The starting design is a 70-residue helical minibinder modelled against a YbaK/aminoacyl-tRNA synthetase-associated domain-containing protein. All structures and binding effects here are computed, not measured.

Target sequence: MIYKGVITVISSQERTYEVLKELGIEYELYEHEPIYTIEAAEELDRKMGLQICKNLFMSTRHSTEFYLILMPGEKRFNSGKVSKQLGVPRMTFAKDEYMKEYLGLLPGSVTPLGLIQDTNKVVNFIVDKDVMAMDRIAIHPCVNTATVIIKLSDLLEKILPYTGHTYRVVEIEQ

Starting design: GNYFLNSYYYLDYGLSPRDFQEMFEQLRAAYEEYKRTGDEKAYRKALKKIADKFGNDVEALEYLAEKYLN

The two are predicted to dock like this:
């Protein structure tokens, strides 16, 4: 990795903002301290006017295929049911090393904006049907000390084509 | 303490904050018993019960325990 010789390497967060600006995407930005109580998380959601989405980084058990799943914050995930719907071997939460390697993300910061880093398109992007009904979504800009709100259409129609990803829709049962 | 509630970790596991806290408390209890006894078979059986309750799997819980409780 040549990055050791580059003093001015920008963060994944800064790269994210550059991409949003390059694509002409309007976004709201909320900067915040790390959230450590339920009350603080609920207060942030109230300030934003919507609940932050859940973002799960999953893989097959032998780490041969990878999935990033975007779902509403209030829904509970069941890996067995989603795996069956996708027609793939039962998925599990991917190891942190692959999260960092493919998406440039740390635990607590999982986001579809990490797909900007997935230049080899290793990660399959999955969207819950209930997210497809949303106008705007709240997601991390690759750090868990900020949240951005963007139009869902900007994610699907501008960001994904820019990164070279497509997506599949699933119906996550509670 | 509250490390797993900080930084939105519960979102990564698709659970509410309350469910994640409950799952992690049960995981901690199982892991500490395993450390005390060395009984891997009993440990994996306990992990299976937790996984079934919260919609996870044994491998994910093993990883979480090794990462944050070891």

The binder's first helix and its flanking loops lie across the site. Its Tyr8 rests against the target's His32, Ile35, Ile52 and His140, and its Leu11 against Ile52 and Lys54, while its Asp12 and Gly14 hydrogen-bond to the backbones of Gly108 and Phe77, respectively. Binder residues Tyr13, Asn56 and Ala60 gather around target Phe93. From the fourth helix, Glu59 pairs with target Arg61, and Tyr63 and Lys67 engage target Asp96.

After Leu5Tyr and Tyr63Asp, the predicted affinity for the target is lower. Leu5 touches target Tyr36 in the starting design, but the mutant cannot be placed reliably. Asp63 may be repelled by target Asp96, which the tyrosine hydrogen-bonds. The starting design remains the baseline, the best so far, on which each mutant is built.

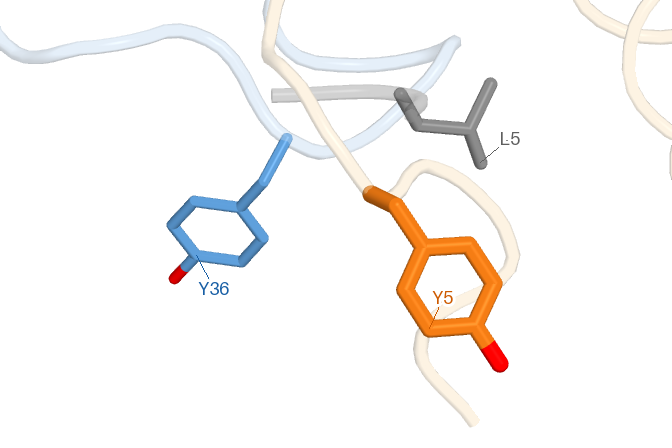
Leu5Tyr laid onto the earlier pose beside Tyr36, with the old side chain gray, the new one orange and target residues blue. Throughout, dashed lines are the polar contacts of just the one model drawn; the discussion ignores those that don't recur across predictions.

If Tyr8Ala and Phe54Glu were made, binding would probably be compromised. No dependable pose emerges. Alanine gives up the ring lying against target Ile35 and His140, a plausible cost, though replacing Phe54, whose backbone bonds to target Arg76, could also unsettle the binder's third helix.

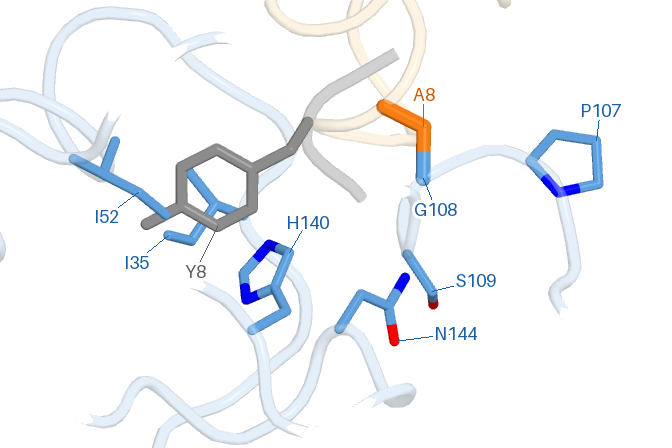
Tyr8Ala among target residues including Ile35, Ile52 and His140.

Leu11Phe with Glu59Asn leaves the design a weaker binder in the prediction. Its position on the target becomes uncertain. Phenylalanine may be too bulky for leucine's place beside target Ile52 and Lys54, and neutral asparagine cannot keep the salt bridge to target Arg61.

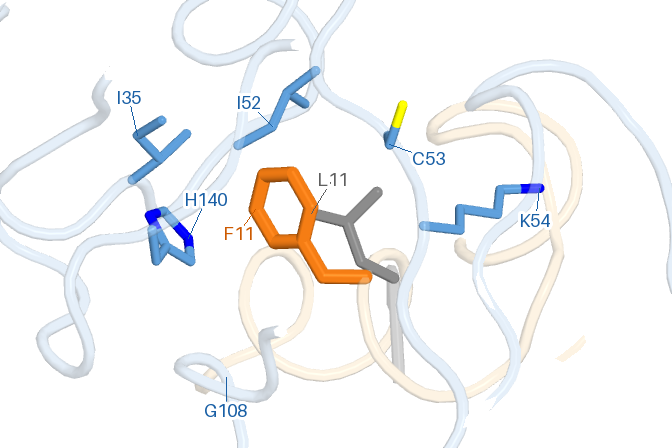
Leu11Phe beside target Ile52, Cys53 and Lys54.

Consider Tyr8Leu with Leu11Gln. Relative to the baseline, the computed affinity is lowered. The model settles on no clear arrangement. Both original side chains touch target Ile52, so shrinking one and making the other polar probably erodes a shared hydrophobic patch.

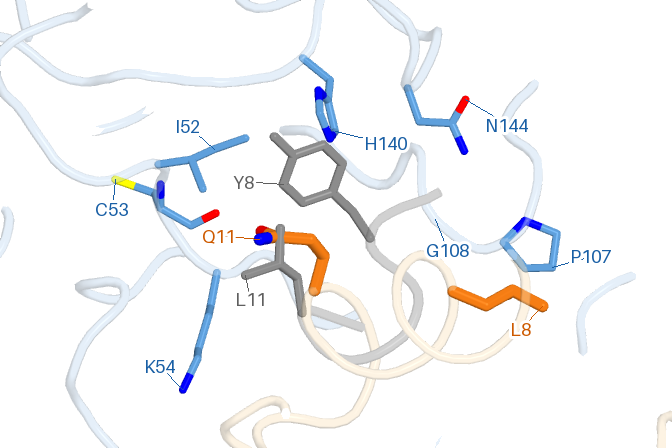
Tyr8Leu and Leu11Gln laid onto the earlier pose, near target Ile52, Lys54 and His140.

Here Tyr8Asp and Asp12Glu are examined. Predicted binding is greatly enhanced by them. Asp8 trades the tyrosine's broad packing for a hydrogen bond to target His140 and contact with Gly108. Glu12, a methylene longer than aspartate, now bonds to the backbone of target Ser109 and Val110 as well as Gly108, suggesting that this loop's amides cradle a carboxylate that reaches far enough. Binder Leu11 also gains a backbone hydrogen bond with target Asn55. The edits share the credit, and both enter the baseline.

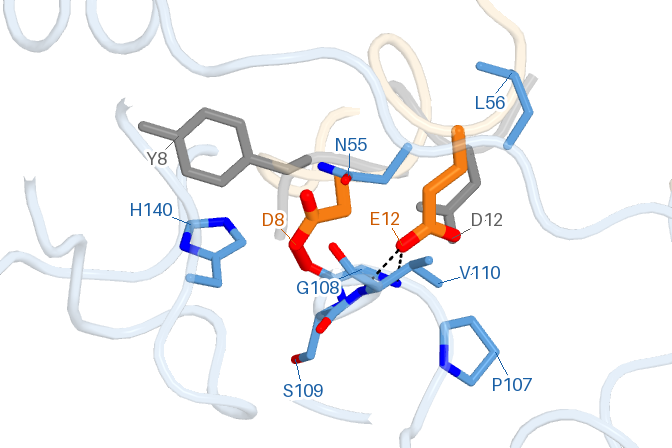
Asp12Glu and Tyr8Asp with target Gly108, Ser109, Val110 and His140.

After Ala60Ser and Glu62Ala, the modelled affinity is much higher. Ser60 lies against target Phe93 as alanine does, and position 62 has no lasting target contact in either form, so the contacts do not explain the gain. Both edits are carried forward into the baseline.

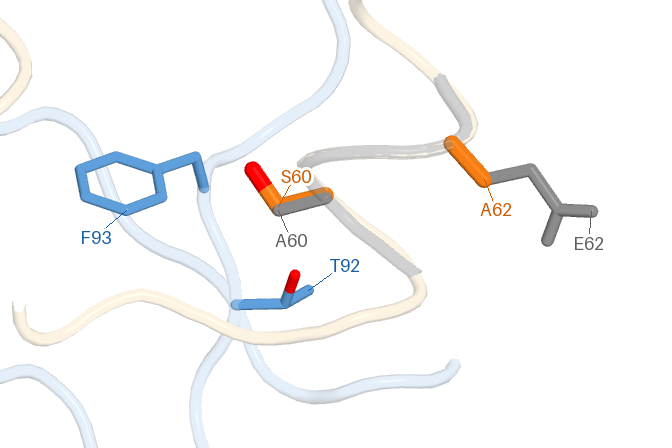
Ala60Ser and Glu62Ala, shown with target Thr92 and Phe93.

If Gly14Pro and Tyr63Phe were made, binding would probably be severely compromised. Pro14 keeps the backbone bond to target Phe77 and adds packing against Phe77 and Phe93, while Phe63 loses the contact that Tyr63 now makes with target Lys95. The whole binder shifts, gaining bonds to target Lys54 and Glu42 but losing others to Arg76 and Ser79. Proline's rigid ring may force that move, though its effect is not isolated.

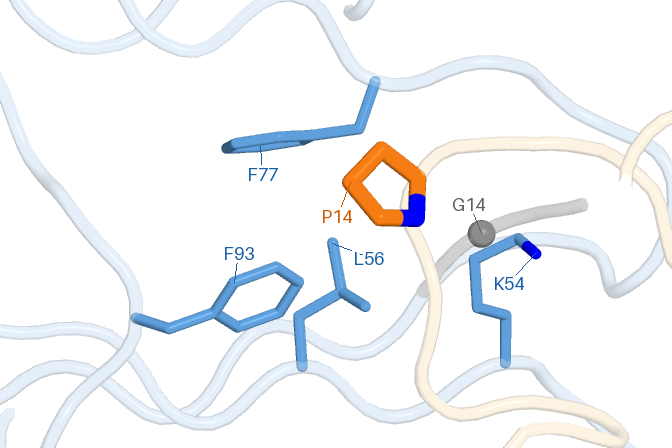
Gly14Pro near target Lys54, Phe77 and Phe93.

Glu12Pro with Asn56Val is predicted to leave a far weaker binder. The complex has no trustworthy pose. Proline removes the carboxylate that grips target Gly108 through Val110 and may distort the first helix, while valine alters a side chain that meets target Phe93.

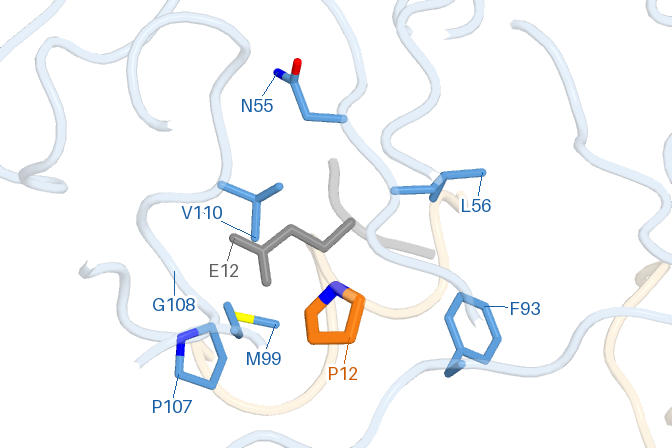
Glu12Pro among target residues including Asn55, Gly108 and Val110.

Consider Asp8Lys with Ser60Phe. Relative to the baseline, the expected affinity is sharply lowered. Lys8 still touches target Ile35 and bonds to His140 but no longer meets Gly108, and Phe60 stays on target Phe93. Elsewhere, binder Ser7, Tyr10 and Leu15 let go of target Asn144, Ala41 and Arg76, respectively. The reversed charge, the added bulk or both may loosen the surrounding interface.

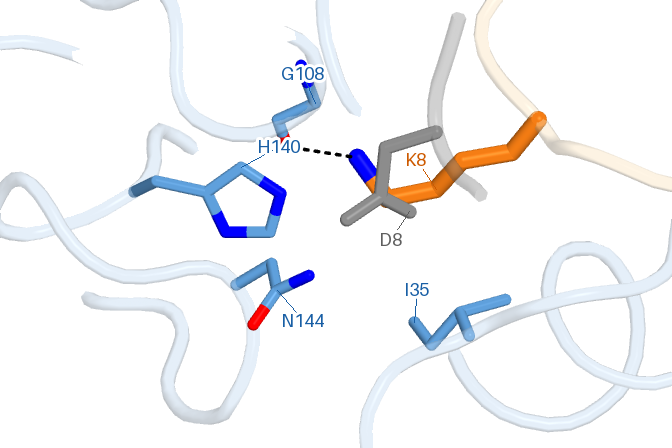
Asp8Lys with target Ile35, Gly108, His140 and Asn144.

Here Asp8Asn and Arg18Met are examined. Computed binding is diminished by them. Asn8 keeps the bond to target His140 and adds one to the Ile35 backbone, but leaves Gly108. Met18 settles against target Ile38, which arginine only grazes. Binder Ser60 gains bonds to target Thr92 and Phe93, while binder Tyr10 and Asn56 lose their packing. The charge at position 8 may be worth more than the added contacts.

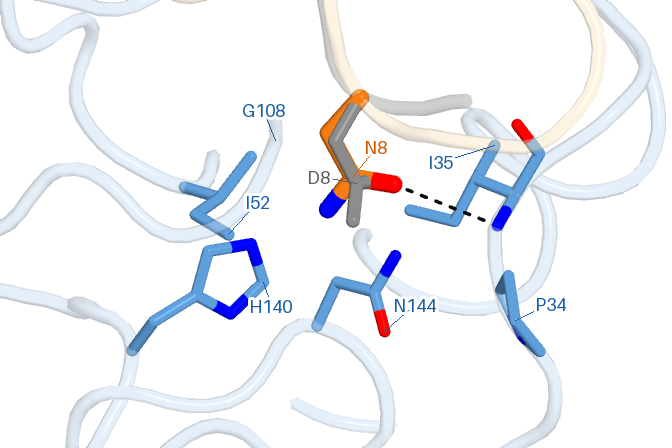
Asp8Asn near target Ile35, Gly108 and His140.

After Glu12Asp and Ser60Ala, the predicted affinity is much lower. Both edits restore starting residues, and the binder no longer docks convincingly. The retained Asp8 and Ala62 thus seem unable to sustain the earlier gains alone, perhaps because aspartate falls short of the backbone of target Ser109 and Val110.

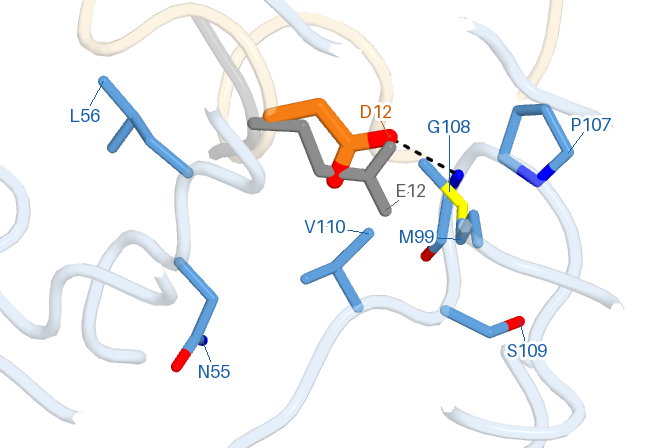
Glu12Asp beside target Gly108, Ser109 and Val110.

If Asn56Val and Tyr63Ile were made, binding would probably suffer badly. Val56 still meets target Phe93, but Ile63 leaves target Lys95 and only brushes Thr92 and Phe93. Binder Gly55 loses a hydrogen bond to target Ser79, although binder Leu15 and Ser60 gain bonds. Branched valine may suit this loop's shape less well than asparagine, or the lost ring at 63 may be the cost.

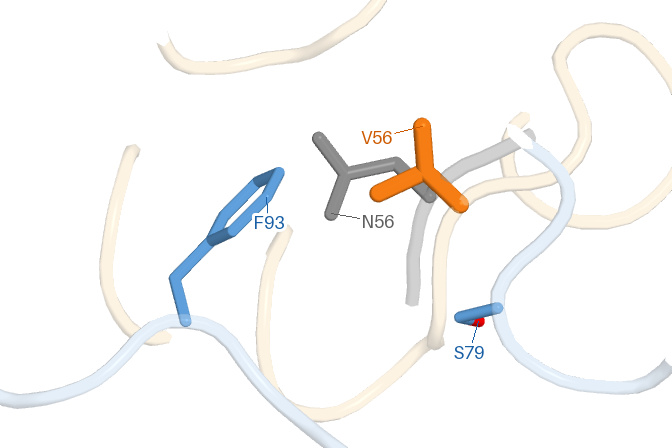
Asn56Val with target Ser79 and Phe93.

Glu12Asp with Leu15Met leaves a much weaker binder in the model. Asp12 bonds to the backbone of target Gly108 but no longer to Ser109 or Val110, which supports the idea that reach matters. Met15 may contribute too, since it exchanges leucine's packing against target Arg76 for a backbone bond to Lys54.

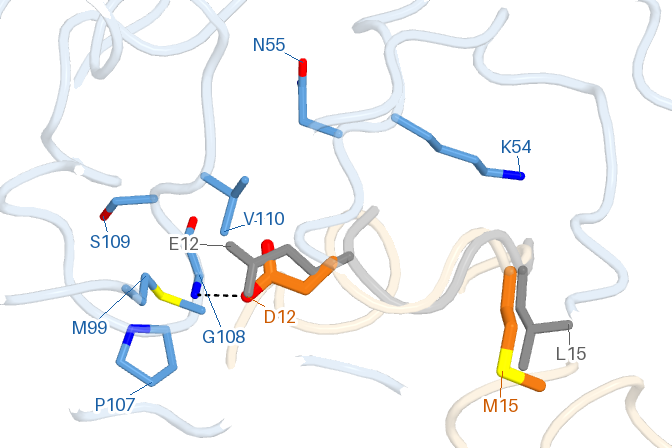
Glu12Asp and Leu15Met with target Lys54, Gly108, Ser109 and Val110.

Consider Asn6Glu with Tyr13Gly. Relative to the baseline, the predicted affinity is greatly lowered. The mutant's placement is unresolved. Asn6 has no persistent target contact in the baseline, so Tyr13Gly is the likelier cause: it strips a ring from against target Phe93 and puts flexible glycine in a helix.

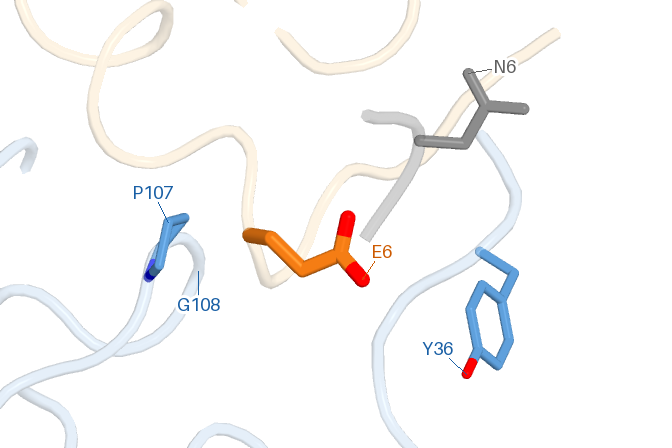
Asn6Glu laid onto the earlier pose, with target Tyr36, Pro107 and Gly108.

Here Asn56Asp and Lys67Arg are examined. Modelled binding is strongly diminished by them. Arg67 preserves the salt bridge to target Asp96 and adds packing there, whereas Asp56 comes away from target Phe93, perhaps because a charge is poorly tolerated against that ring. Farther off, binder Ser7 loses target Tyr36 and Asn144, and binder Leu11 loses Lys54. New backbone bonds to target Lys54 apparently do not compensate.

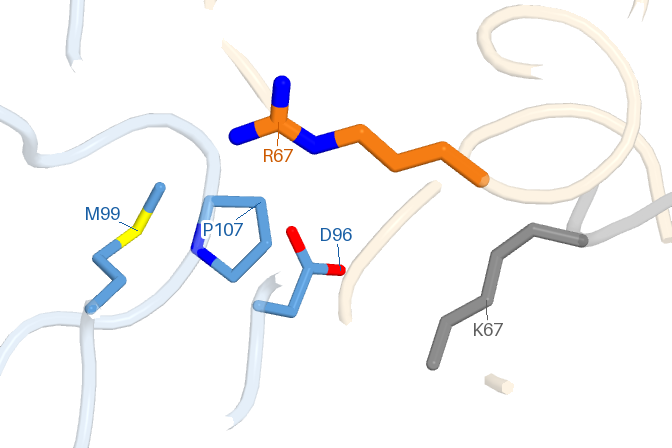
Lys67Arg with target Asp96, Met99 and Pro107.

The best design overall carries Tyr8Asp, Asp12Glu, Ala60Ser and Glu62Ala. It is predicted to bind far better than the starting design, with a confidently modelled interface.

Final design: GNYFLNSDYYLEYGLSPRDFQEMFEQLRAAYEEYKRTGDEKAYRKALKKIADKFGNDVESLAYLAEKYLN

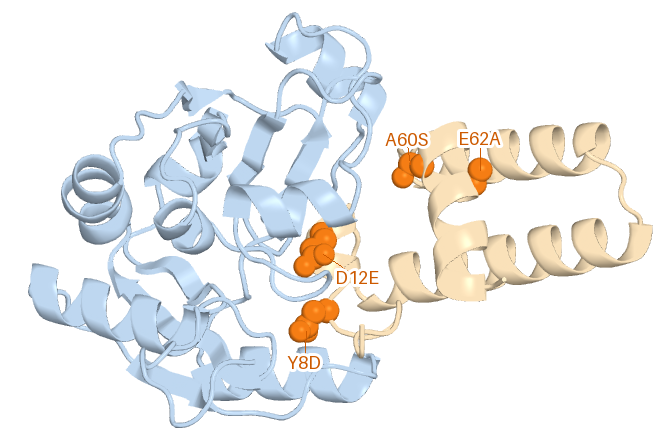
The final complex, with the target pale blue, the binder pale orange and side chains that differ from the start as orange spheres.

The predictions favor a binder that offers glutamate at position 12 to the backbone of target Gly108 through Val110, and aspartate at 8 to target His140. Around these, they favor keeping hydrophobic Leu11 against target Ile52 and Lys54, glycine at 14 beside target Phe77, and aromatic Tyr13, neutral Asn56 and small Ser60 around target Phe93. The serine's benefit is seen only together with Ala62. On the same helix, the preferred design keeps Tyr63 against target Lys95 and a positive side chain at 67 facing target Asp96.

They disfavor shortening or removing the acid at 12, neutralizing or reversing the charge at 8, placing proline at 12 or 14, adding bulk at 11 or 60, and giving up Tyr13, Asn56 or Tyr63. Because every mutant pairs two edits, these single-position preferences are inferences. Several mutants gain contacts and still fall in predicted affinity, so a new contact is best weighed against what the rest of the interface loses.